An isoleucine near the C-terminus of the target, the FAD assembly factor SdhE from Alphaproteobacteria, offers both its side chain and its backbone to the starting antibody Fv. The effects described here come from a structural model, and both structures and outcomes are plausible but untested predictions.

Target sequence: MQNIETKRKQLLYRSTHRGCKETDILIGEFAEKYIPSFSLQELLDYERVLEIDDVILYDLICEKISPEDSLVDSKIIKLIINFNRIRINAA

Starting design: VH: QVQLQESGPGLVKPSETLSLTCSVSGGSKIVPFSTWIRQPPGKGLEWVGYILDSGRTAYNPSLKSRITISVAPSKNHFSLELTSMTAADTAVYYCARASLESAGGPDYWGQGTLVTVSS VL: DIVMTQSPVSLPVTPGEPASISCNSSQSLSKYSGLIFIDWYLQKPGQSPKLMIYLNSDRAFGVPDRFSGSGSGTDFTLKISRVEAEDVGVYYCMQTLQLPHTFGPGTRVDIK

Numbering is sequential along each chain. Binder residues are marked heavy or light, and all other residues belong to the target. The isoleucine, Ile86, lies in a helix, where it packs against heavy Phe33 and accepts a backbone hydrogen bond from heavy Tyr50. CDR-H2 also holds Lys33 and the terminal Ala90 and Ala91, CDR-H3 lies against the helical residues around Tyr34 and Leu79, and the light chain reaches Arg85 and the loop residue Glu63.

When heavy P32L and D53E are introduced into the starting design, predicted binding is greatly weakened. In CDR-H1, Pro32 only grazes Tyr34, whereas heavy Leu32 packs against Phe83 and Ile86. In CDR-H2, heavy Glu53 keeps the aspartate's salt bridge to Lys33. These contacts do not explain the decline, although heavy Leu100 loses its backbone hydrogen bond to Asn82.

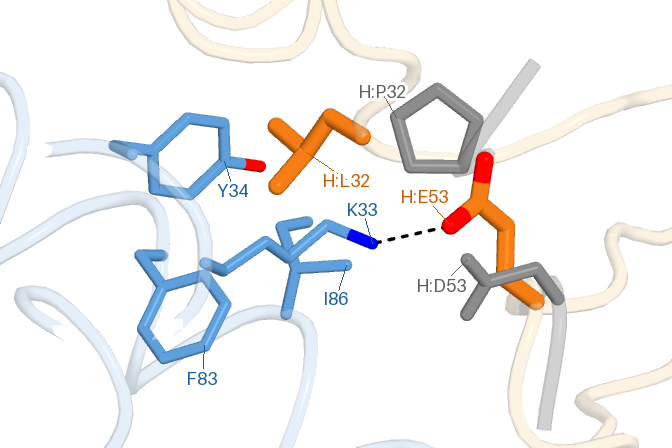
Heavy P32L and D53E near Lys33, Phe83 and Ile86, with the old binder laid onto the new pose, old side chains gray, new ones orange and target residues blue. Throughout, dashed lines are the polar contacts of just the one model drawn; the discussion ignores those that don't recur across predictions.

Given heavy S34W and A103L, predicted binding drops sharply. Heavy Ser34 has no stable target contact, and heavy Ala103 in CDR-H3 only brushes Asn82 and Ile86. The mutant cannot be placed reliably, so neither enlargement can be singled out.

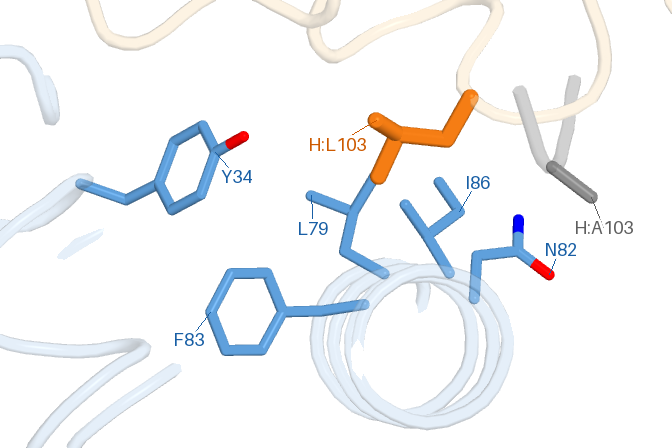
Heavy A103L near Leu79, Asn82 and Ile86, with the mutant laid onto the earlier pose.

Due to heavy I30S, heavy E101Y and light Y32P, the modelled interaction is reinforced. Heavy Ser30 hydrogen-bonds to Lys33, where the isoleucine had no lasting contact, and the heavy Val31 backbone joins it. Light Pro32 in CDR-L1 packs against Lys64, replacing a tyrosine that skimmed that loop. Heavy Tyr101 touches Leu79 more lightly than the glutamate did. The polar contacts to Lys33 may help, but the credit is shared. This mutant becomes the best design so far.

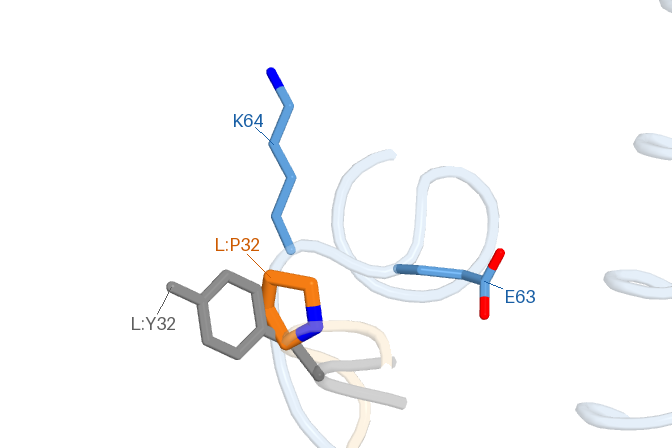
Light Y32P beside Glu63 and Lys64.

Owing to heavy Y50W, light F37L and light L99Q, the predicted complex weakens severely. No credible pose remains. The original residues hold Ile86 (heavy Tyr50), Glu63 and Arg85 (light Phe37), and Asn89 (light Leu99). Tryptophan lacks the hydroxyl that bonds to the Ile86 backbone, which is one possible cause among several.

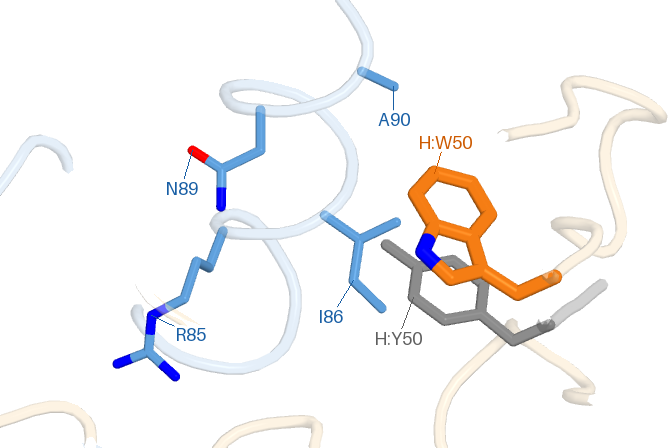
Heavy Y50W near Arg85, Ile86, Asn89 and Ala90.

When heavy S30F and L52M enter the best design so far, predicted binding is much weaker. Heavy Phe30 trades the hydrogen bond to Lys33 for packing against Tyr34, Phe38, Glu42 and Leu79, while heavy Met52 contacts Ile86 instead of Ala90. Heavy Val31 loses Lys33 and heavy Tyr50 loses Ile86, suggesting that the new packing displaces more valuable contacts.

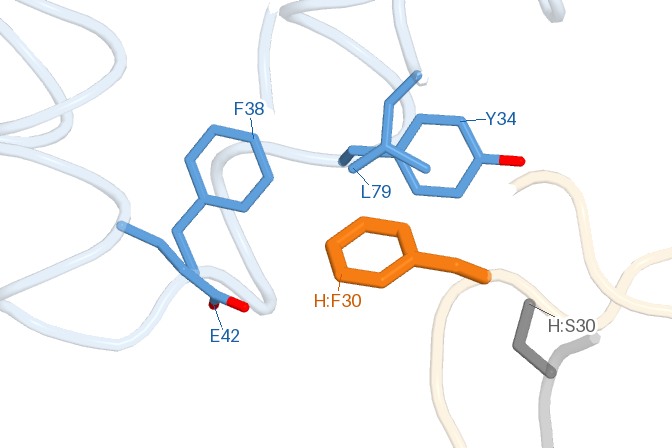
Heavy S30F near Tyr34, Phe38, Glu42 and Leu79, with the old binder laid onto the new pose.

Given light F37Y, predicted binding rises. The CDR-L1 ring still packs against Glu63 and Arg85, and its new hydroxyl hydrogen-bonds to Glu63. Supplying a donor to this carboxylate without sacrificing packing probably explains the gain. The mutation is carried forward.

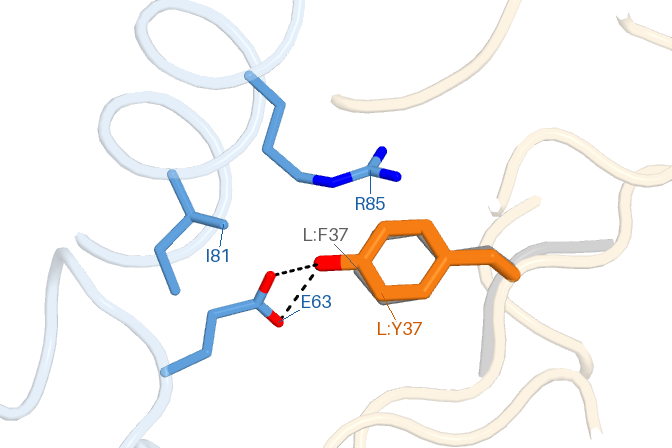
Light F37Y with Glu63, Ile81 and Arg85.

Due to heavy R56Y, heavy L100V and light P32G, the modelled interaction is badly undermined. Beforehand, heavy Arg56 holds Ala90 and Ala91, heavy Leu100 packs against Lys33 and Tyr34, and light Pro32 is only just in contact with Glu63. Valine may be too short to replace leucine, but the mutant has no dependable pose to show this.

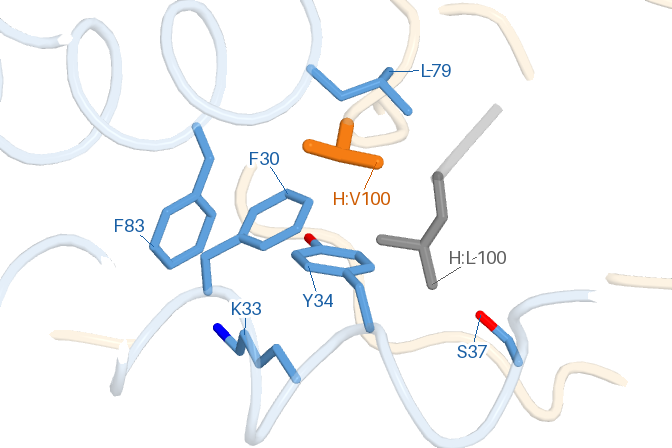
Heavy L100V near Phe30, Lys33, Tyr34 and Phe83.

Owing to heavy D53E and L100G, the predicted complex weakens considerably. Heavy Glu53 again retains the Lys33 salt bridge, but heavy Gly100 gives up the leucine's packing and scarcely reaches Tyr34. Hydrogen bonds to Lys33, Arg85 and Ile86 disappear elsewhere. Removing a hydrophobic anchor is a likely cause, although D53E is now also part of a second poor result.

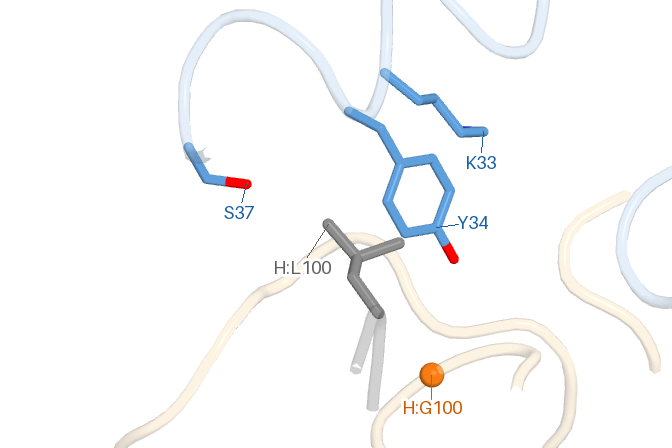
Heavy L100G near Lys33, Tyr34 and Ser37.

When heavy P32L is introduced alone, predicted binding is essentially unchanged. The leucine packs against Phe83 and Ile86, where proline made only glancing contacts, but heavy Val31 and Leu100 let go of Lys33, perhaps cancelling the benefit. The mutation is not kept. Its neutrality casts suspicion on D53E in the first mutant, though the backgrounds differ.

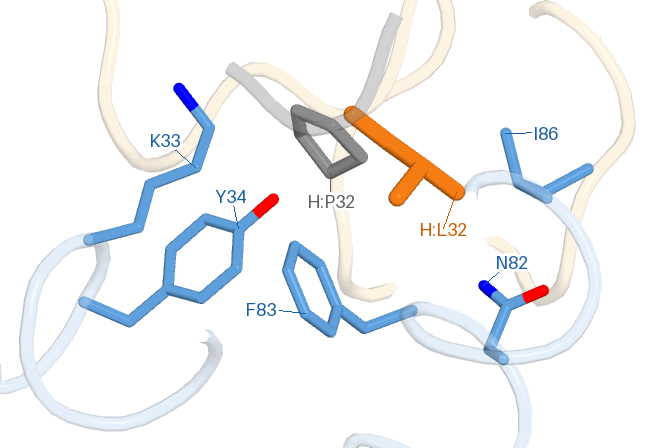
Heavy P32L near Tyr34, Phe83 and Ile86.

Given heavy A103R, predicted binding falls steeply. The alanine packs against Lys78 and Leu79, whereas the arginine finds no steady partner and the binder adopts a different pose. A long, positive side chain is probably ill-suited to a spot flanked by lysine and leucine.

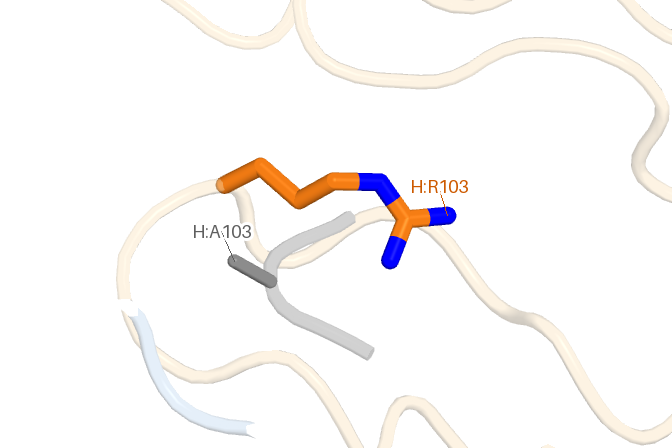
Heavy A103R, with the old binder laid onto the new pose and no target residue near enough to draw.

Due to heavy P32L and A103L, the modelled interaction is reinforced. Heavy Leu32 again packs against Phe83 and Ile86, and heavy Leu103 puts a larger nonpolar group against Lys78 and Leu79. Heavy Tyr101 now packs against Phe38 and hydrogen-bonds to Glu42, while light Asp58 loses a salt bridge to Lys78. Since P32L alone is neutral, A103L appears to supply the gain, possibly in cooperation with it, and S34W becomes the likelier cause of the second mutant's decline. Both mutations are carried forward.

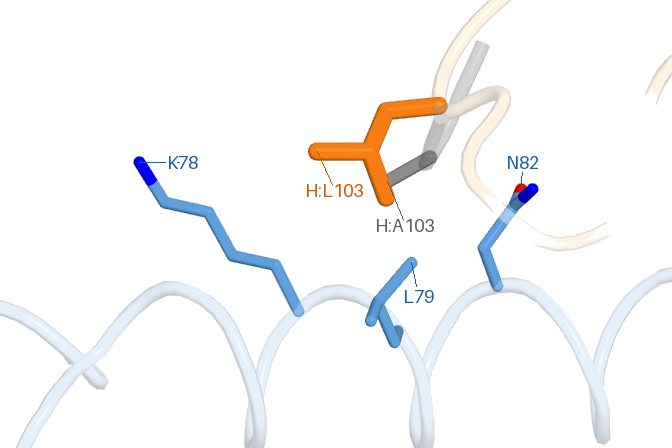
Heavy A103L with Lys78, Leu79 and Asn82.

Owing to heavy L32W and T57M, the predicted complex weakens markedly. Heavy Trp32 holds none of the leucine's contacts, and heavy Met57 in CDR-H2 loses the backbone hydrogen bond to Ala91, merely grazing Ile86. The pose shifts, and heavy Tyr50 no longer bonds to Ile86. Tryptophan may be too large here, though either mutation could be responsible.

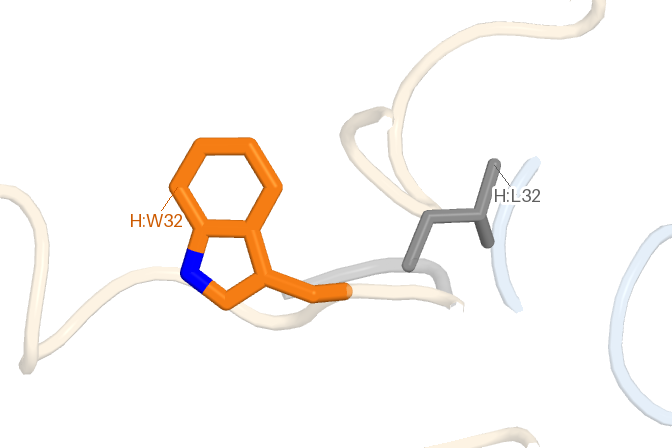
Heavy L32W, with the old binder laid onto the new pose and no target residue within drawing range.

When heavy R56L is introduced, predicted binding is about the same. Leucine keeps the packing against Ala90 and Ala91 but cannot hydrogen-bond to the backbone of Arg87 and Ala90. It also removes a positive charge near Arg87, which may offset that loss. The arginine is retained.

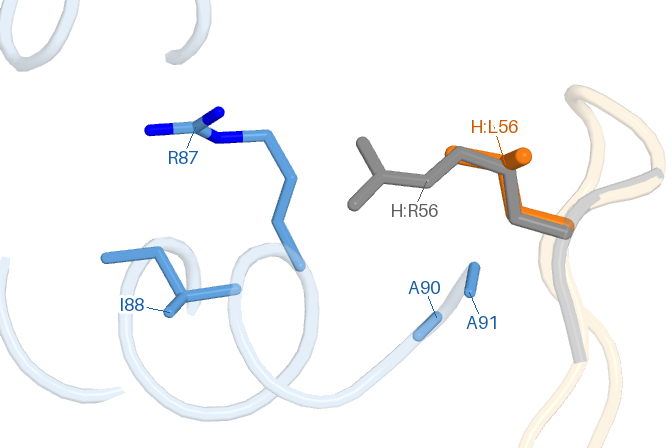
Heavy R56L near Arg87, Ala90 and Ala91.

Given heavy L52F and light P32G, predicted binding stays level. Heavy Phe52 leaves Ala90 for Phe83, Ile86 and Arg87, and light Gly32 exchanges packing on Lys64 for a backbone hydrogen bond to Glu63. Heavy Arg56 gains a salt bridge to Glu29 but loses its hydrogen bonds, and heavy Asp53 releases Lys33. The exchanges seem to balance, and neither mutation is kept.

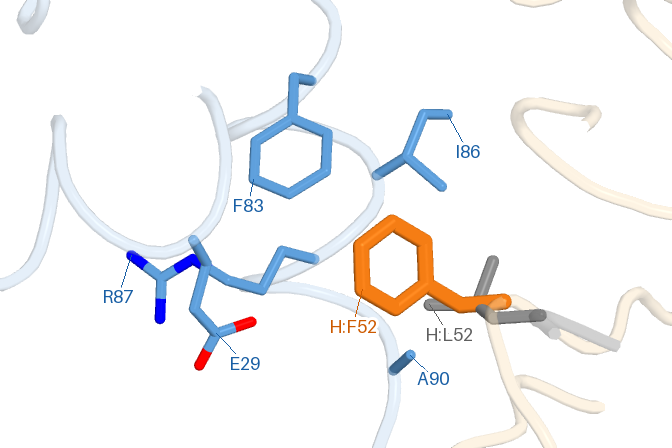
Heavy L52F near Phe83, Ile86, Arg87 and Ala90.

Due to heavy Y101F, the modelled interaction is neither helped nor harmed. The ring still packs against Phe38 and Leu79, while hydrogen bonds to Glu42 and the Ser37 backbone are lost. The ring therefore seems to matter more than the hydroxyl. The tyrosine stays.

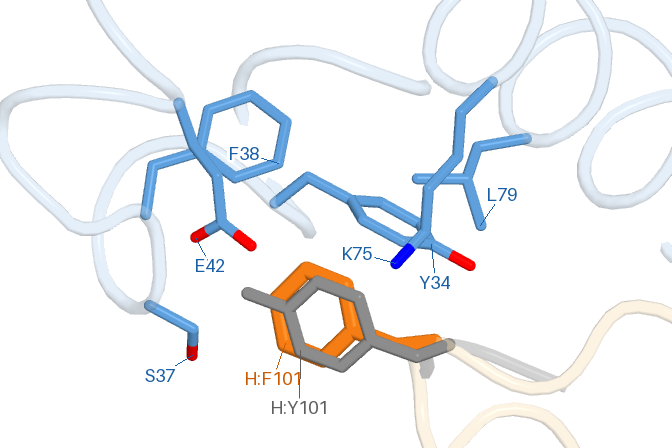
Heavy Y101F near Ser37, Phe38, Glu42 and Leu79.

Owing to heavy L32D and light S33R, the predicted complex weakens greatly. Heavy Asp32 forms a salt bridge to Arg87 but abandons Phe83 and Ile86. Light Arg33 only skims the loop where serine hydrogen-bonded to Glu63 and Ser66. The new charge pair apparently cannot compensate, although the two losses cannot be separated.

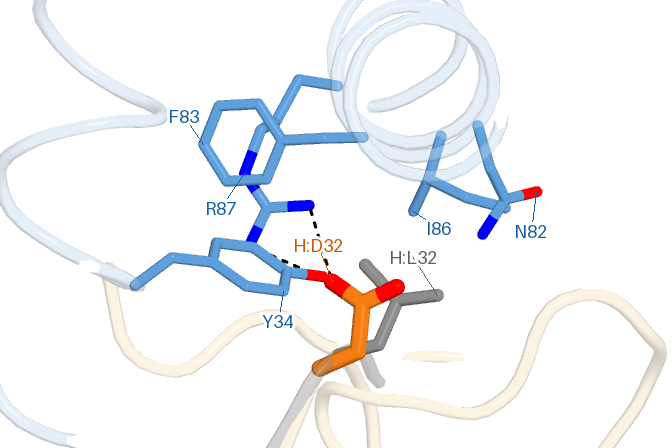
Heavy L32D near Phe83, Ile86 and Arg87.

The best design overall carries heavy I30S, P32L, E101Y and A103L with light Y32P and F37Y. It is predicted to bind far better than the starting design, and its interface is modelled with confidence.

Final design: VH: QVQLQESGPGLVKPSETLSLTCSVSGGSKSVLFSTWIRQPPGKGLEWVGYILDSGRTAYNPSLKSRITISVAPSKNHFSLELTSMTAADTAVYYCARASLYSLGGPDYWGQGTLVTVSS VL: DIVMTQSPVSLPVTPGEPASISCNSSQSLSKPSGLIYIDWYLQKPGQSPKLMIYLNSDRAFGVPDRFSGSGSGTDFTLKISRVEAEDVGVYYCMQTLQLPHTFGPGTRVDIK

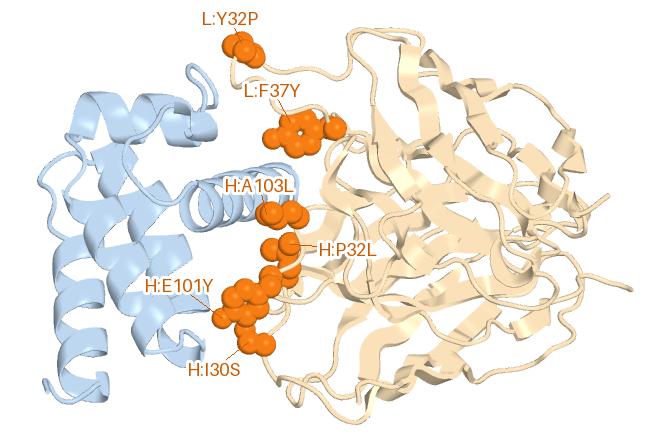
The whole final complex, with the target pale blue, the binder pale orange and side chains that differ from the start as orange spheres.

Against this target, the predictions favor moderately sized hydrophobic side chains on the helices: leucine at heavy 100 against Lys33 and Tyr34, and leucines at heavy 103 and 32, together, against Lys78, Leu79, Phe83 and Ile86. Heavy 101 accepts tyrosine or phenylalanine beside Phe38, and heavy 56 accepts arginine or leucine against the terminal alanines. Polar contacts frame this packing, with heavy Ser30 and Asp53 at Lys33, heavy Tyr50 at the Ile86 backbone, and light Ser33 and Tyr37 at Glu63. The hydroxyl of light Tyr37 is the clearest single gain.

The predictions disfavor arginine at heavy 103. With less certainty, because these mutations come in combinations, they also disfavor shortening heavy Leu100, lengthening heavy Asp53, tryptophan at heavy 32, 34 or 50, phenylalanine at heavy 30, and charge at heavy 32 or light 33. Added contacts appear most useful when the existing hold on Lys33, Glu63 and Ile86 is preserved.